Mutations in a nanobody designed against a DUF2288 domain-containing protein

The target was a DUF2288 domain-containing protein from Porticoccaceae bacterium.

Target sequence: MDDLRDHLNLETGKISWRELQKHYAAGNVMAVCKGADLIEIAIAFHEDKRSRVESWLSDKTLFEIDDQLALKLHETDAEHWAVVIPPFVLVQET

Starting nanobody, numbered sequentially: QVQLQESGGGLVQAGGSLRLSCAASGSDEIFISMGWYRQAPGKQREFVAISRNELIIYAGSVKGRFTISRDNAKNTVYLQMNSLEPEDTAVYYCNVWDRSSGYWGQGTQVTVSA

Structure prediction before any mutation:
Amino acid sequence: MDDLRDHLNLETGKISWRELQKHYAAGNVMAVCKGADLIEIAIAFHEDKRSRVESWLSDKTLFEIDDQLALKLHETDAEHWAVVIPPFVLVQET
Amino acid sequence: QVQLQESGGGLVQAGGSLRLSCAASGSDEIFISMGWYRQAPGKQREFVAISRNELIIYAGSVKGRFTISRDNAKNTVYLQMNSLEPEDTAVYYCNVWDRSSGYWGQGTQVTVSA
């Protein structure tokens, strides 16, 4: 568990919305609200923890970026932390 | 080379049902993820449902109406679509991943008439 967290931290990088947009256009992006632990959520995806992921979706900690939000993020070229757990790219605004 | 064959699309009236299938061939690889995406005219592609072993995720707009399942022995993923709405009209794409690479199907049209 600690080794996986460290590994995912090292694989987490900064990406601008300009770069993230192609992944969004492909339907692969899931967003994590500010203040939540991106790496904890990435671990749950990696370990297939269905009930944890469903809980975060239900309370909107984890969410899809709709077209309105995507337009706003495009206008600001917002920077995100990103970690890849195929098929998804998990992102959180810096 | 991995090849994906989608089937089950078509025209259906609102409230109806369709079942999509996608069979993967051309590899002995075990796919960690099999799923469905869709793209309506003028919109970005969006995920619909993903099955990654015990992790199953649905887009909010289809949760409760669509059910994903897979048959790993046949490398086939299914999407049962119930209570279809005109807003579900799109080209539906199969997407599968082995450990390192993602593969896309050609797409199958689903049209839901009012």

All structures and mutational effects described here were predicted by computation and evaluated at the interface, not measured.

The first design, A59Y in CDR2, decreased predicted affinity relative to the starting nanobody. Alanine had only grazed target E64, whereas tyrosine packed against it, and nanobody N53 gained a contact with target D48. However, the backbone of nanobody G60 lost its hydrogen bond to E64, which may have outweighed the added packing. The starting nanobody remained the running best.

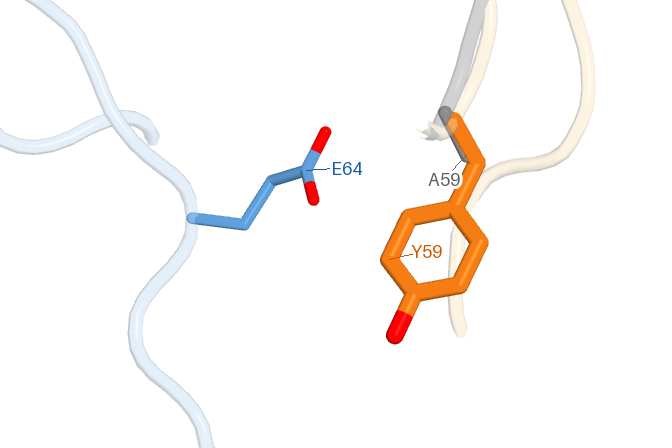
A59Y beside target E64, with the old side chain in gray, the new one in orange and target residues in blue. Throughout, dashed lines are the polar contacts of just the one model drawn; the description keeps to bonds found in a majority of the models.

I50L+L55N, both in CDR2, was computed to be strongly unfavorable and was dropped. Nanobody I50 had rested on target P87 and F88, and L55 on target F45, D48, R50 and V53. No reliable binding arrangement emerged for the variant. Polar asparagine may have suited the partly hydrophobic site poorly, but this design could not separate the two mutations.

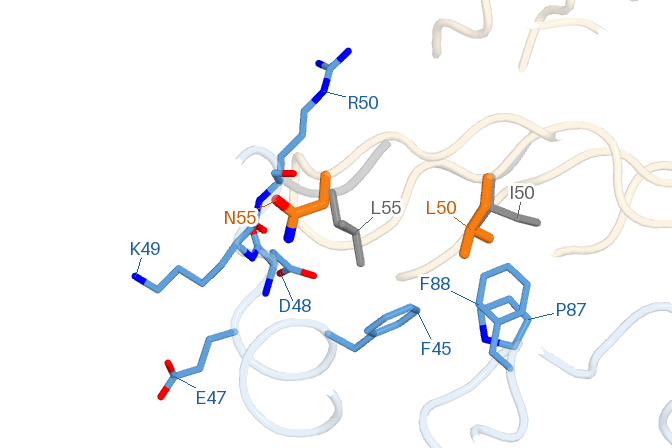
I50L+L55N overlaid on the earlier pose, near target F45, D48, R50, P87 and F88.

With I32L+E54R, predicted affinity increased, and this design became the running best. Position 32, in CDR1, had no persistent target contact with either side chain. In CDR2, E54 had lain at the margin of target D48 and R50, whereas R54 packed against D48, as did neighboring N53. Replacing a negative charge with a positive one beside an aspartate was a plausible explanation, although neither mutation was tested alone.

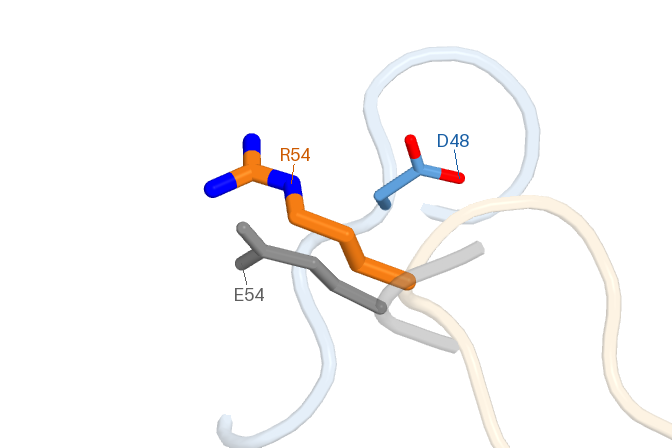
E54R beside target D48.

Predicted affinity fell sharply with I56Y+W97L, which was not retained. I56 in CDR2 had contacted target R50, and W97 in CDR3 had covered target P86 and P87. Aromatic rings pack well against proline, so losing the tryptophan may have mattered, as may the extra bulk at position 56. The variant's placement was too uncertain to tell.

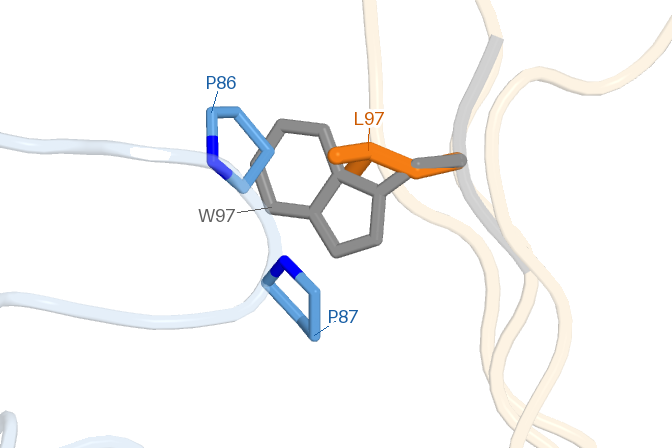
W97L overlaid on the earlier pose, near target P86 and P87.

I50K+R52V in CDR2 was also computed to be highly unfavorable and was discarded. Nanobody R52 had hydrogen-bonded to the backbone of target F45 and P86, formed a salt bridge with D48 and packed on I85. Valine could supply none of those polar interactions, while lysine at position 50 brought a charge to the site facing nonpolar target P87 and F88. Either could explain why no dependable complex was obtained.

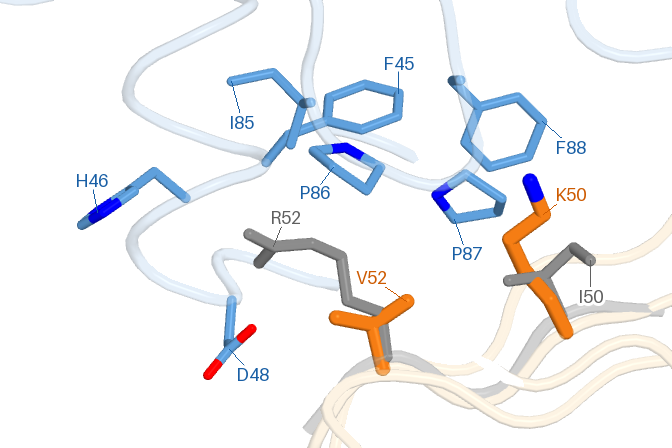
I50K+R52V overlaid on the earlier pose, near target F45, D48 and I85 to F88.

L55I was computed to be favorable and was carried forward. Isoleucine kept the leucine's contacts with target F45, D48, R50 and V53 and added K49. Nanobody R54 gained a backbone hydrogen bond and a salt bridge to D48, while R52 lost its salt bridge and N53 its packing there. Nanobody I57 exchanged target V53 for target L57. Moving the side-chain branch closer to the backbone apparently let the loop settle differently while preserving its hydrophobic contact.

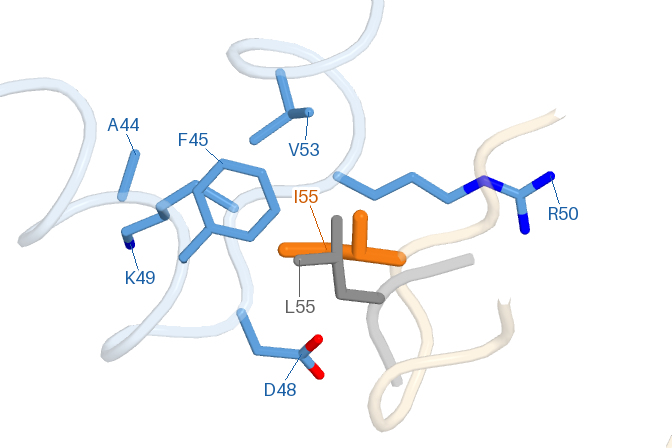
L55I among target A44, F45, D48, K49, R50 and V53.

A large decrease in predicted affinity followed I55Y+Y58K, leaving the running best unchanged. I55 had nestled among target F45, D48, K49, R50 and V53, whereas Y58, also in CDR2, had only brushed target E64. The variant could not be positioned reliably. Tyrosine may have been too large for the site at 55, though a contribution from the lysine could not be excluded.

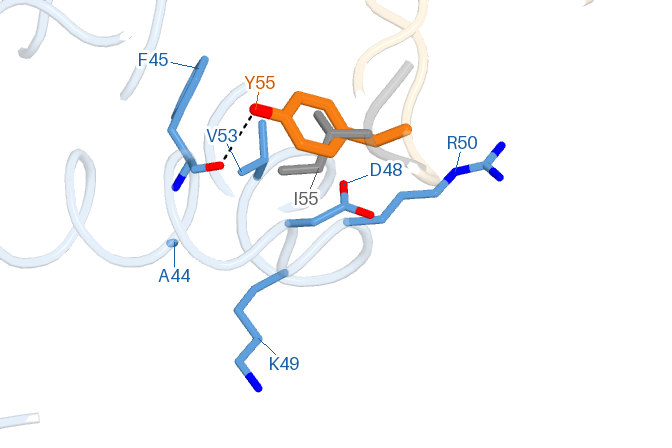
I55Y among target A44, F45, D48, K49, R50 and V53.

R52K greatly decreased predicted affinity and was rejected. Arginine had hydrogen-bonded to the backbone of target F45 and P86 and packed against F45 and I85. Lysine preserved the charge but yielded no trustworthy pose. This suggested that the site depended on the reach and multiple hydrogen-bond donors of the flat guanidinium group.

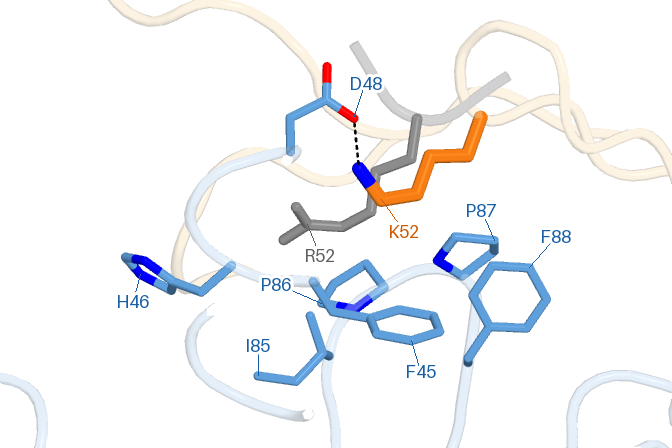
R52K overlaid on the earlier pose, near target F45, D48, I85 and P86.

In CDR3, N95Y was computed to be strongly unfavorable and was not kept. Asparagine had scarcely reached target P87. Tyrosine packed against it, but the nanobody shifted and its W97 lost contact with that proline. The new ring thus appeared to compete for a surface that was already occupied.

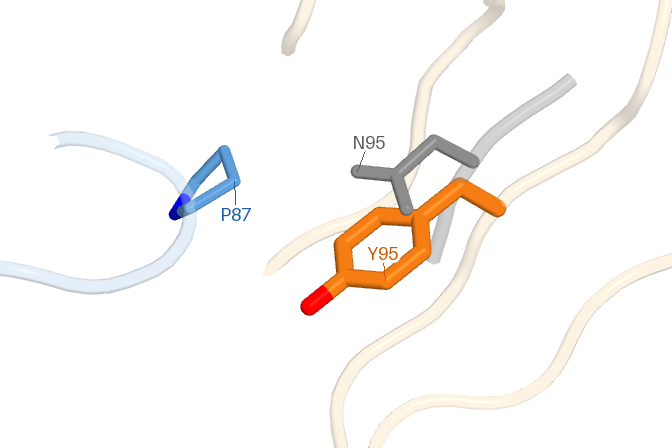
N95Y beside target P87.

For R52I+R54E, predicted affinity dropped steeply, and the design was set aside. The arginines had bonded to the backbone of target F45 and P86 and to D48, respectively. In the shifted complex, I52 lay against target Q21, and E54 made no lasting contact, consistent with repulsion from D48. The framework also suffered: nanobody Q44 left target Y24, and R45 lost its backbone hydrogen bond with target A25 and its packing on A26.

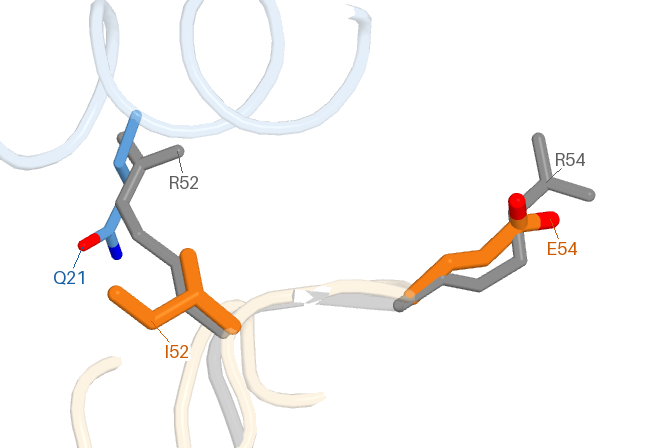
R52I+R54E near target Q21, with the earlier nanobody overlaid on the new pose.

R52W likewise produced a large decrease in predicted affinity and was dropped, with no well-defined complex obtained. Tryptophan offered a broad packing surface, but its rigid ring and single donor probably could not replace the arginine's hydrogen bonds to both target F45 and P86.

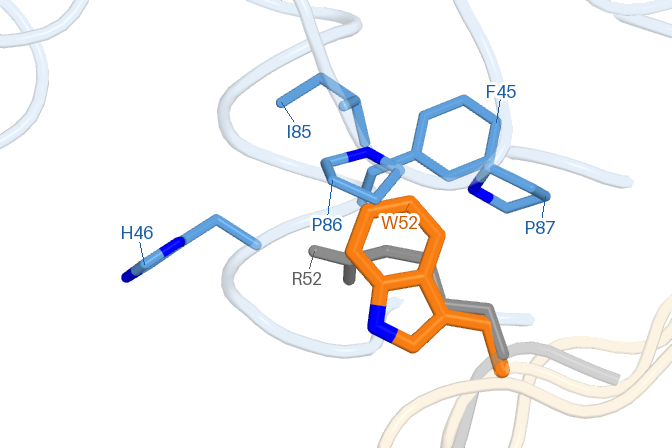
R52W overlaid on the earlier pose, near target F45, H46, I85, P86 and P87.

I56Q was computed to be very unfavorable and was not adopted. Isoleucine had packed only on target R50, yet the glutamine variant could not be placed with confidence. That contact hardly explained so large an effect. The branched hydrophobic side chain may also have helped to shape CDR2.

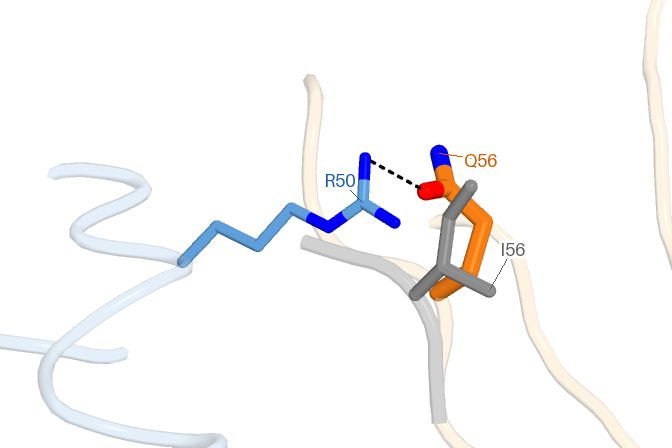
I56Q beside target R50.

Predicted affinity decreased greatly for R54Y+I57F, and the running best stood. Tyrosine removed the charge that had paired with target D48. Phenylalanine enlarged a CDR2 side chain that had already fitted against target F45, L57 and F88. Lost attraction and crowding were both possible causes, but the variant gave no reliable structure to distinguish them.

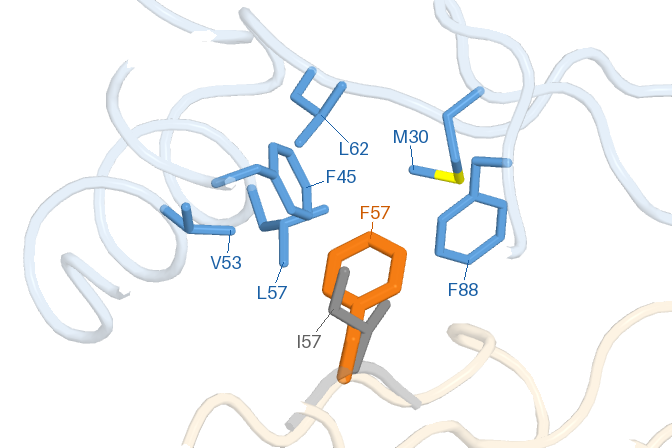
I57F overlaid on the earlier pose, near target M30, F45, V53, L57, L62 and F88.

I50L on its own was computed to be strongly unfavorable and was discarded. Leucine still contacted target P87 and F88, but framework F47 of the nanobody lost target M30 and E64, and nanobody I55 lost target K49. The shape of isoleucine therefore seemed to support packing on both sides of it. This mutation may also have sufficed to impair the earlier I50L+L55N design.

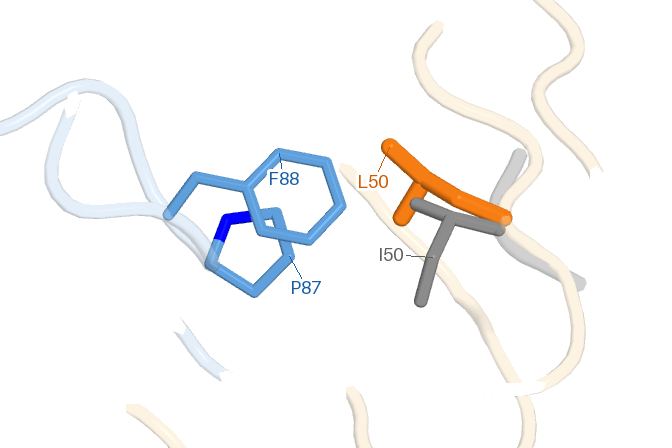
I50L beside target P87 and F88.

N53R in CDR2 increased predicted affinity and gave a new running best. Asparagine had made only a glancing contact with target D48, whereas arginine packed against it and formed a salt bridge alongside that of nanobody R54. The added charge pairing apparently outweighed the loss of a hydrogen bond between framework Y37 and target N28.

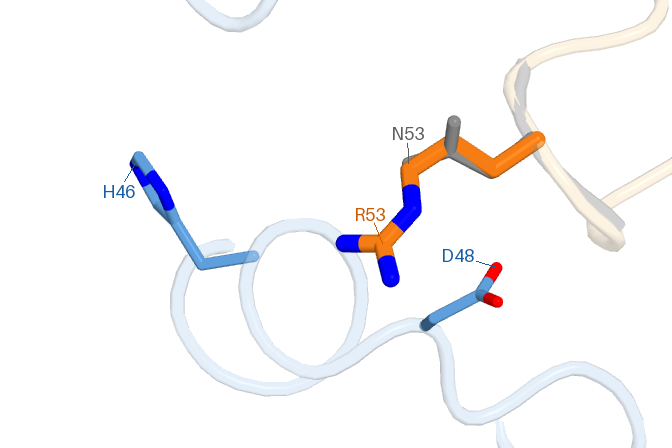
N53R near target H46 and D48.

L32F+Y58Q left predicted affinity essentially unchanged and was not carried forward. Before and after mutation, nanobody position 32 only skimmed target P86, and position 58 only skimmed target E64, consistent with peripheral roles. Nanobody R52 lost its packing on target I85 and R53 lost its salt bridge to D48, so the contacts did not fully explain the neutral outcome.

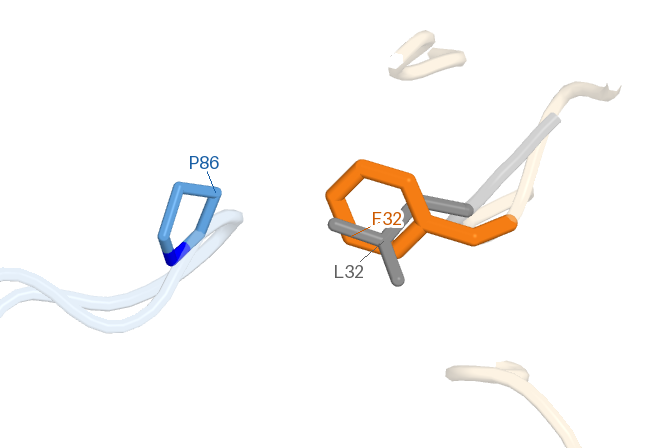
L32F beside target P86.

The best design overall carried I32L+N53R+E54R+L55I. Its interface was modeled with confidence, and its predicted affinity was much higher than that of the starting nanobody.

Final sequence: QVQLQESGGGLVQAGGSLRLSCAASGSDEIFLSMGWYRQAPGKQREFVAISRRRIIIYAGSVKGRFTISRDNAKNTVYLQMNSLEPEDTAVYYCNVWDRSSGYWGQGTQVTVSA

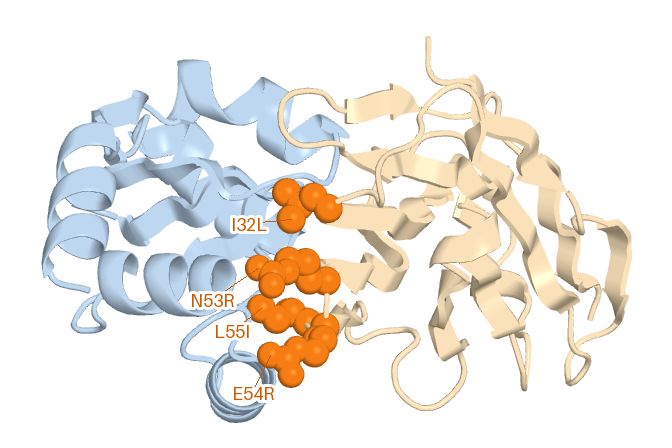
The final complex, with the target in pale blue, the nanobody in pale orange and side chains differing from the start as orange spheres.

For this target, the predictions favored an interface centered on CDR2. Arginine at nanobody position 52 bonded to the backbone of target F45 and P86, and arginines at 53 and 54 paired with target D48. Isoleucine was preferred at 50, against target P87 and F88; at 55, against F45, V53 and D48 to R50; and at 56, against R50. Nanobody I57 on target F45, L57 and F88, and W97 on P86 and P87, completed the hydrophobic packing, although both were mutated only in combination. In the framework, Y37, Q44 and R45 met target Y24 to G27, F47 packed on M30, E64 and F88, and the G60 backbone bonded to E64.

The predictions argued against replacing nanobody R52, even with lysine, and against leucine at 50 or glutamine at 56. Combined mutations also cautioned against an acidic residue facing target D48 and aromatic bulk at nanobody positions 55 to 57. Tyrosine at 59 or 95 added a contact but disrupted an existing one, so preserving the established fit was favored over simply enlarging side chains.